The target was acylphosphatase from Thermogymnomonas acidicola.

Target sequence: MGMKSYRVRFFGRVQGVNFRRSTADMARRLGVRGWVMNMPDGSVEALLQGPEERVRELVDYCRTSIRLASVTRVQLEEVEAEEFMDFTVRL

Starting nanobody, numbered sequentially along the chain: EVQLQASGGGLVQPGGSLRLSCAASGIILSDASFSWYRQAPGKQREVVATIRSSGKELYQDSVEGRFTISRDMAKNTVYLQMNSLKPEDTAVYFCNALDLGYRLQEYWGQGTQVTVSS

Backbone model:
């Protein structure tokens, strides 16, 4: 009902530190759909689709709770996107 | 215009306490997640604690049990109570707000220096 889509970019030490897997696992627990992938510039980008509160919770988890990662900055944008039925790790 | 004013830093002995304050204007505490970050010389900035718009609190492992994030809705202010301070807590501390509502924007306050000297 209140489903929205957000494109989020995480900067910092976020590749090679289990970031995408940890994001996907928490997204599934929260019922957030979409995808997460490594970007060529060393950042991680995700499309997060779900209720605003669940998306906020996931973003805060990714910023604070992935032990090997260090997120120094995020960028966020609400976007129009196709509907997703699951959450996937993209290469 | 959203503004975040951090204050409360200072010099303290190991084992001491400080309370940091982040006064927000242009944004209501229930509309955003607020975080305290810190940056020590030569290190990357790291998040220490977050309080979500719902009031749920999250902590970095190294400060859990010693630091408490809180908020006063009437004063529109977020706090970081730092107890049992250690030299490794020495850093510039920054207040951060993440608004996923209308603004879709991350906001930063000025830093406040915390120095824990032996």
């Amino acid at each position: 009902m209140g489903m929205k889509s957000y494109r989020v970019r995480f900067f910092g030490r976020v590749q090679g530190v289990n970031f995408r897997r940890s994001t996907a696992d928490m997204a599934r627990r929260l019922g957030v759909r979409g995808w997460v992938m490594n970007m060529p510039d060393g950042s991680v980008e995700a499309l997060l689709q779900g209720p605003e509160e669940r998306v906020r919770e996931l973003v805060d988890y990714c910023r604070t709770s992935i032990r090997l990662a260090s997120v120094t900055r995020v960028q966020l944008e609400e976007v129009e996107a196709e509907e997703f039925m699951d959450f996937t790790v993209r290469l | 215009e959203v503004q975040l004013q951090a204050s409360g830093g200072g010099l303290v002995q190991p084992g001491g306490s400080l309370r940091l304050s982040c006064a927000a204007s242009g944004i209501i505490l229930s509309d955003a997640s607020f975080s305290w970050y810190r940056q020590a010389p030569g290190k990357q900035r790291e998040v220490v604690a977050t309080i979500r718009s719902s009031g749920k609190e999250l902590y970095q492992d190294s400060v859990e049990g010693r630091f408490t994030i809180s908020r006063d809705m009437a004063k529109n202010t977020v706090y970081l109570q730092m107890n049992s301070l250690k030299p490794e807590d020495t850093a510039v501390y920054f207040c951060n707000a993440l608004d996923l509502g209308y603004r879709l924007q991350e906001y930063w306050g000025q830093g406040t220096q915390v120095t824990v000297s032996s």

All structures and outcomes here were computed predictions, and none was measured in the laboratory.

The first variant carried Q105G in the binder's CDR3, where Gln105 had no steady contact with the target. Computed against the starting design, it was strongly positive for binding and became the current lead. Gly105 only grazed target Leu76, but nearby binder Leu100 left Leu76 to pack on target Tyr6 and hydrogen-bond to it through its backbone. Glycine's flexibility probably let the loop settle differently, although this also brought binder Asp99 near the like-charged target Glu52.

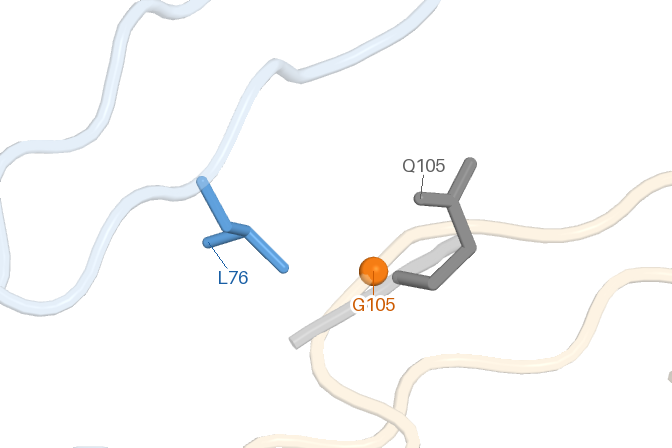
Q105G near target Leu76, with the old side chain gray, the new one orange and target residues blue. These views use one predicted model apiece and draw its polar contacts as dashes; the discussion ignores those that don't recur across predictions.

E106S shortened a CDR3 glutamate that packed on target Arg73 and Val74 and hydrogen-bonded to the backbone of Val74. With this mutation, the predicted verdict for binding was severe impairment. The variant could not be placed reliably on the target. Serine was probably too short to reach that strand, and it gave up a negative charge in an arginine-rich area.

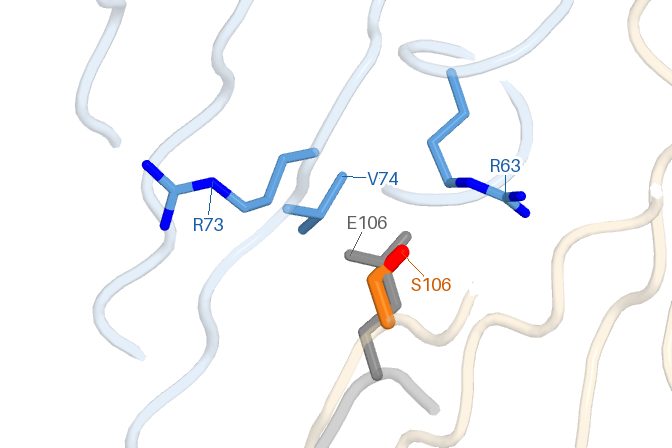
E106S with target Arg63, Arg73 and Val74.

G101D added an acidic side chain in CDR3, where Gly101 lightly touched target Glu52. Scoring against the target placed it far below the current lead in predicted binding. Asp101 formed a salt bridge with target Lys4 but also pressed against Glu52. Repulsion between the acids, or the loss of glycine's backbone freedom, may have outweighed the new bridge.

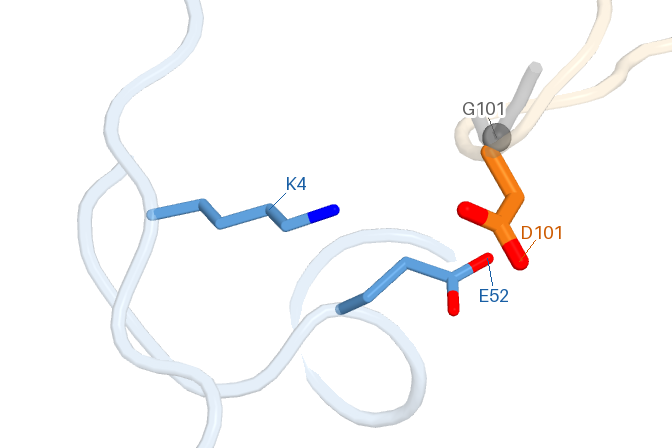
G101D with target Lys4 and Glu52.

S35N enlarged a CDR1 serine that, in the current lead, just brushed target Arg63. The computed comparison was strongly negative for binding, and no dependable binding arrangement emerged. Asparagine may have crowded the space around Arg63, which two other binder residues, Tyr37 and Asn96, had hydrogen-bonded in the starting design.

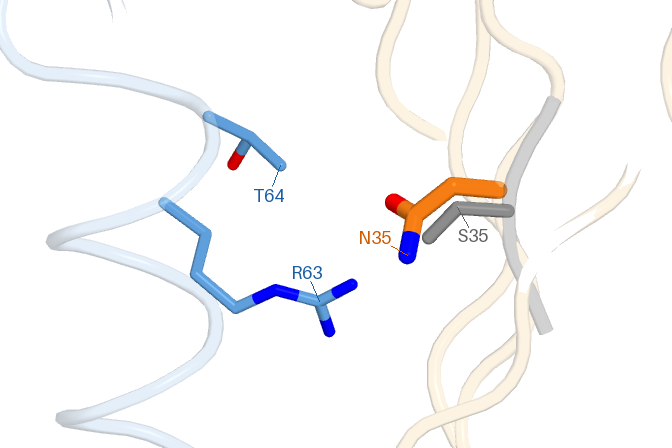
S35N with target Arg63 and Thr64.

One variant combined S33K, T50R, L98F and G105A. In CDR1, Ser33 hydrogen-bonded to target Asp60, and in CDR3, Leu98 packed on target Val59, Arg63 and Leu76. Thr50 in CDR2 and Gly105 skimmed target Thr64 and Leu76, respectively. Once all four were introduced, the predicted verdict was a large impairment, with no trustworthy model of the complex. Every mutation added bulk, so crowding was plausible, but none could be blamed individually.

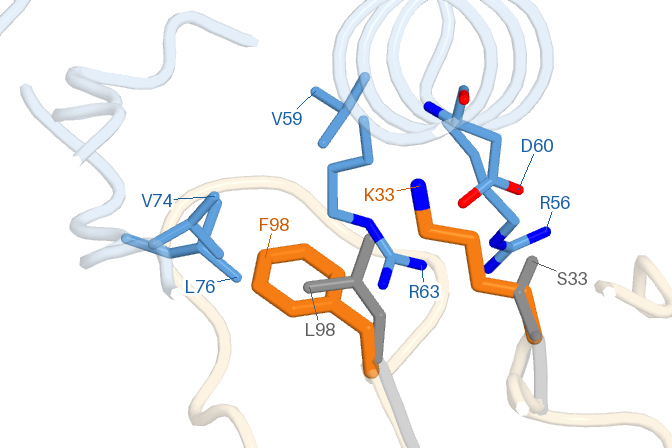
L98F and S33K laid onto the earlier design's pose, with target Arg56, Val59, Asp60, Arg63, Val74 and Leu76.

Another combined S33Q, S35Y, L58E and L98D. Besides Ser33 and Leu98, it replaced Ser35, at the edge of target Arg63, and CDR2 Leu58, at the edge of target Thr64. Its predicted binding fell far below that of the current lead, and its position on the target was uncertain. Putting aspartate against a partly hydrophobic patch could have been costly, as could fitting tyrosine into a serine's space, but the effects were not separable.

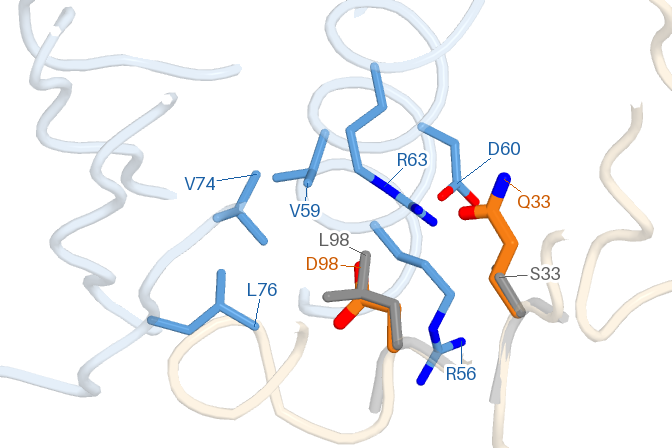
L98D and S33Q laid onto the earlier design's pose, with target Arg56, Val59, Asp60, Arg63, Val74 and Leu76.

G101Q put a neutral polar side chain on the CDR3 glycine beside target Glu52. Computed against the current lead, it was strongly negative for binding. Gln101 packed on Glu52 and hydrogen-bonded to it through both side chain and backbone, while binder Glu106 gained a salt bridge with target Arg63. These contacts did not explain the loss. Since aspartate and glutamine both fared badly, the loop probably depended on a shape that glycine adopts more easily.

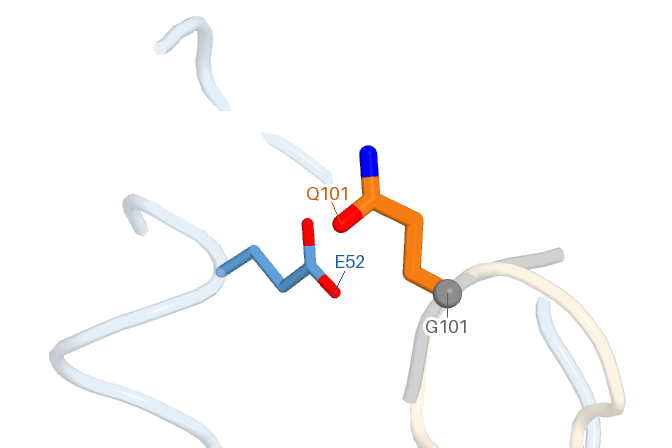
G101Q with target Glu52.

L104P replaced a CDR3 leucine that lay across target Tyr6, Leu76, Glu77 and Glu78. The predicted verdict for binding was impairment. Pro104 kept only faint contact with Leu76 and Glu78, and binder Leu98 lost its packing on Leu76. Binder Leu100 moved onto Leu76 and Glu106 bridged to target Arg63, apparently without making up the difference. Proline's compact, rigid ring probably could not cover the target's strands as leucine had.

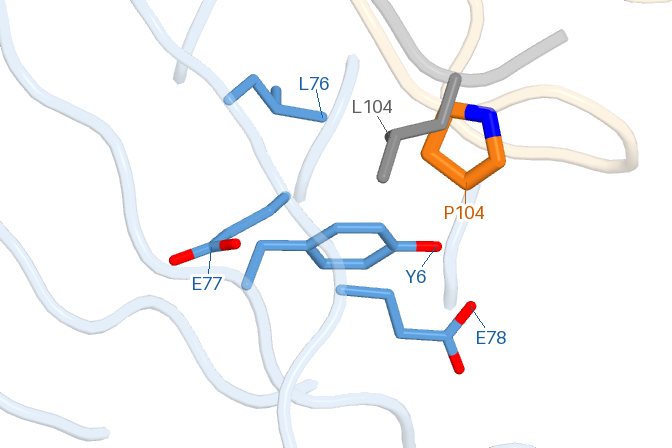
L104P with target Tyr6, Leu76, Glu77 and Glu78.

R52K altered a CDR2 arginine that formed salt bridges with target Glu57 and Asp60. Scoring placed its predicted binding above the current lead, and the mutation was carried forward. Lys52 kept only the bridge to Glu57, and binder Leu100 stopped packing on target Glu52. The contacts offered no clear reason for the gain, although they suggested that one salt bridge was enough here.

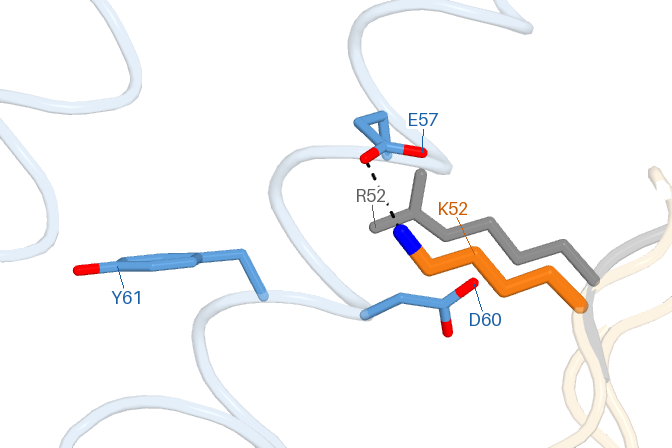
R52K with target Glu57, Asp60 and Tyr61.

A32S, S53G, L104R and E106Q were introduced together. Ala32 in CDR1 had no lasting contact, and Ser53 in CDR2 grazed target Arg56. Leu104 rested on target Tyr6, Glu77 and Glu78, while Glu106 held target Arg73 and Val74. The computed result was strongly negative for binding, and no reliable complex was found. Changing two CDR3 residues that gripped the strands was a likely cause, consistent with the earlier single mutations there, though neither was isolated.

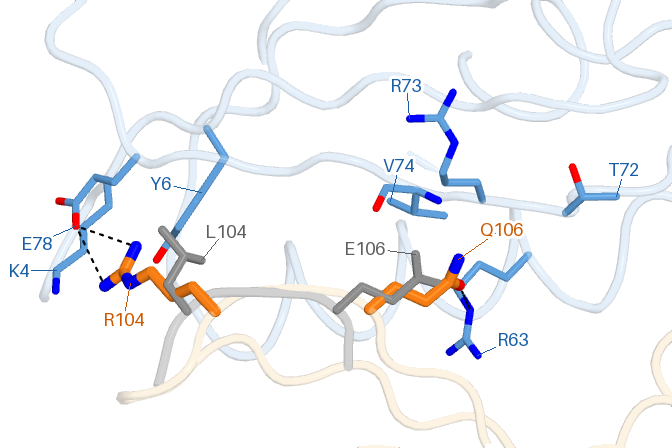
E106Q and L104R with target Lys4, Tyr6, Arg63, Thr72, Arg73, Val74 and Glu78.

S33D changed the CDR1 serine that hydrogen-bonded to target Asp60. With aspartate there, the predicted verdict for binding was severe impairment. The binder no longer had a well-defined position on the target. A hydroxyl can donate a hydrogen bond to a carboxylate, whereas a second carboxylate normally cannot and would be expected to repel it.

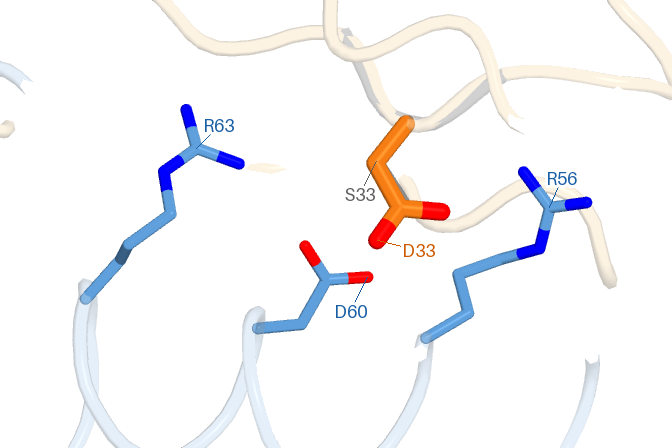
S33D laid onto the earlier design's pose, with target Arg56, Asp60 and Arg63.

D99L removed the CDR3 negative charge that sat near target Glu52. Scoring placed it about level with the current lead in predicted binding, so Asp99 stayed. Leu99 found no steady partner, and binder Leu100 gained packing on Glu52 while losing its backbone hydrogen bond to target Tyr6. Any relief from repulsion may have been small or offset by that loss.

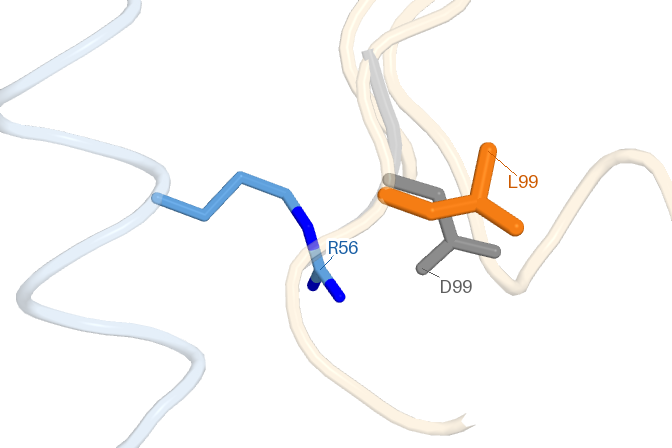
D99L with target Arg56.

S33T added a methyl group to the CDR1 serine facing target Asp60. Computed against the current lead, it was positive for binding and was adopted. Thr33 preserved the hydrogen bond and also packed on Asp60. In contrast to aspartate, threonine kept the donor hydroxyl, and its small extra bulk probably made the fit snugger.

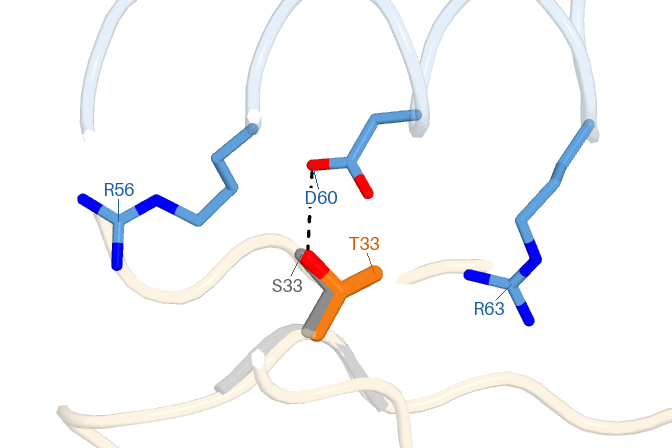
S33T with target Arg56, Asp60 and Arg63.

L98I moved the branch point of the CDR3 leucine nestled against target Val59, Arg63 and Leu76. The predicted verdict for binding was impairment. Ile98 retained Arg63 and Leu76 but lost Val59, and the salt bridge that binder Glu106 made with Arg63 in the current lead disappeared. The two side chains are equal in size and similarly hydrophobic, so shape was the likely difference.

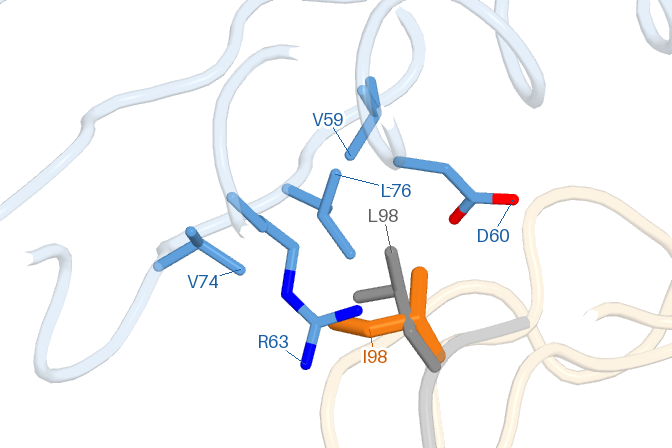
L98I with target Val59, Asp60, Arg63, Val74 and Leu76.

F34M replaced a CDR1 phenylalanine with no regular target contact. Its predicted binding was roughly level with the current lead, and it was not kept. Met34 also stayed off the target, although binder Leu100 picked up packing on target Leu76. This position usually points into a nanobody's core, where methionine may have been an adequate substitute.

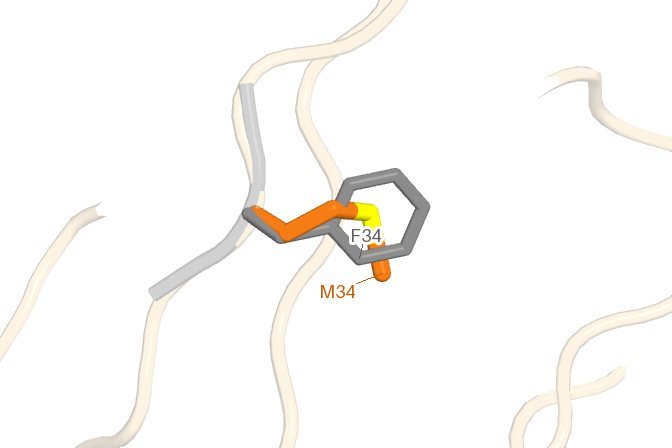
F34M, with no target residue close enough to be drawn.

L29V shortened a CDR1 leucine that had no steady partner on the target. The computed comparison was essentially flat for binding, and Leu29 remained. Val29 made no steady contact either, so this conservative change probably left the interface undisturbed.

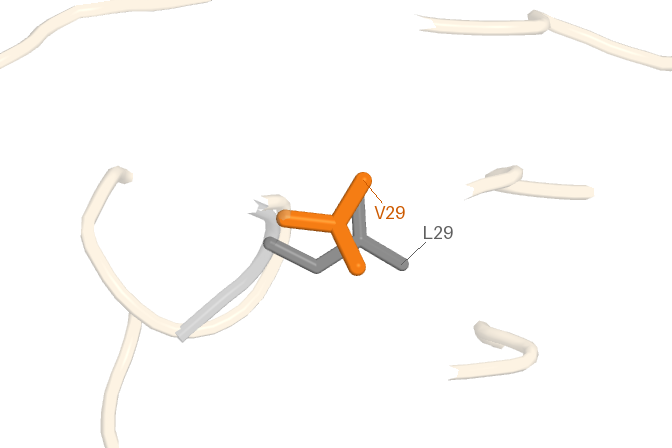
L29V, with no target residue near enough to be drawn.

S30G in CDR1 was combined with S53K, E57T and L58I in CDR2. Binder Ser30 and Glu57 had no steady contacts, Ser53 brushed target Arg56, and Leu58 brushed target Thr64 and Ser65. The predicted verdict for binding was improvement, and this variant became the current lead. Lys53 formed a salt bridge with target Glu53 and packed on it and on Arg56, despite sharing the arginine's charge. Ile58 packed on Thr64, while Gly30 and Thr57 stayed clear of the target. The new bridge and firmer packing were plausible contributors, but the gain belonged to the four mutations as a set.

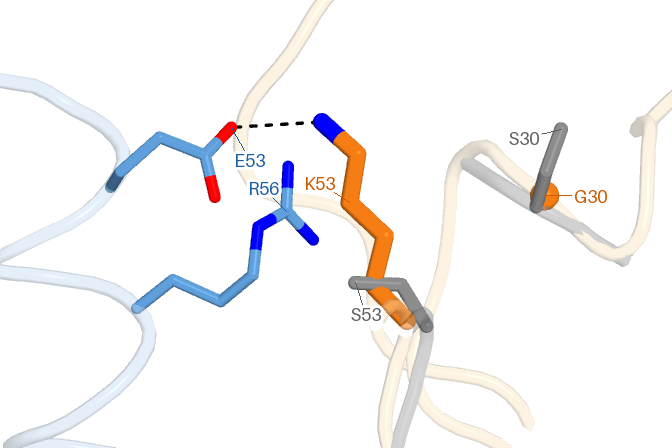
S53K and S30G with target Glu53 and Arg56.

T33V, I58W, L104I and E106I also came as a group. Thr33 hydrogen-bonded to target Asp60, Ile58 packed on target Thr64, and Leu104 covered target Tyr6 and Leu76 through Glu78. Glu106 bridged to target Arg63 and held Arg73 and Val74. Scoring placed predicted binding far below the current lead, with no credible arrangement of the complex. Valine and isoleucine could not supply the side-chain polar bonds of Thr33 and Glu106, a likely cost, though the other two mutations may also have contributed.

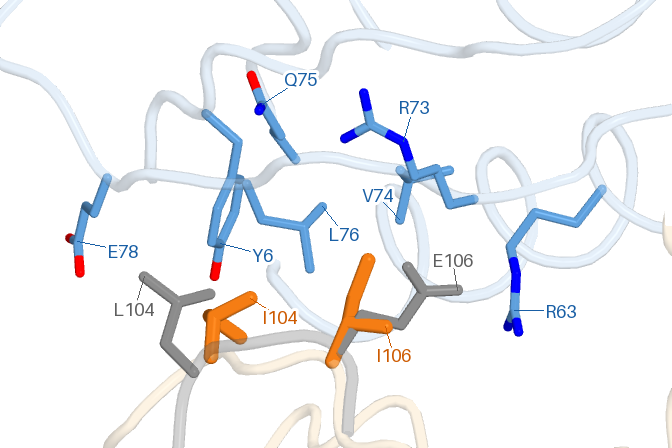
L104I and E106I laid onto the earlier design's pose, with target Tyr6, Arg63, Arg73, Val74, Gln75, Leu76 and Glu78.

The best design overall carried S30G, S33T, R52K, S53K, E57T, L58I and Q105G. It had a confidently modelled interface and was predicted to bind far better than the starting design.

Final sequence: EVQLQASGGGLVQPGGSLRLSCAASGIILGDATFSWYRQAPGKQREVVATIKKSGKTIYQDSVEGRFTISRDMAKNTVYLQMNSLKPEDTAVYFCNALDLGYRLGEYWGQGTQVTVSS

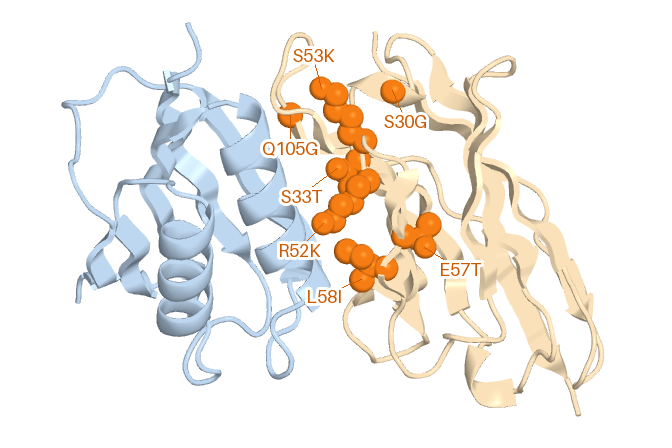
The whole final complex, with the target pale blue, the binder pale orange and side chains that differ from the start as orange spheres.

Along the target's helix, the predictions favored a small hydroxyl-bearing residue at binder position 33, preferably threonine, facing target Asp60, and lysine at binder position 52 facing target Glu57. Binder Lys53 against target Glu53 and Ile58 against target Thr64 were supported only as part of a group. Target Arg63 was a hub, bonded by binder Tyr37, Asn96 and Glu106, and serine was preferred to asparagine beside it at binder position 35.

In CDR3, the predictions favored leucine at position 98 against target Val59, Arg63 and Leu76, leucine at 104 across target Tyr6 and Leu76 through Glu78, and glutamate at 106 reaching the backbone of target Val74. Binder Leu100, never mutated, added packing on target Tyr6, Val55 and Arg56. Glycine was preferred at binder positions 101 and 105, probably for the loop shapes it allows, while the substitutions at 29, 34 and 99 mattered little. The changes to avoid, by these predictions, were an acid facing target Asp60, a side chain at binder position 101, a reshaped leucine at 98 or 104, and loss of the long acidic side chain at 106.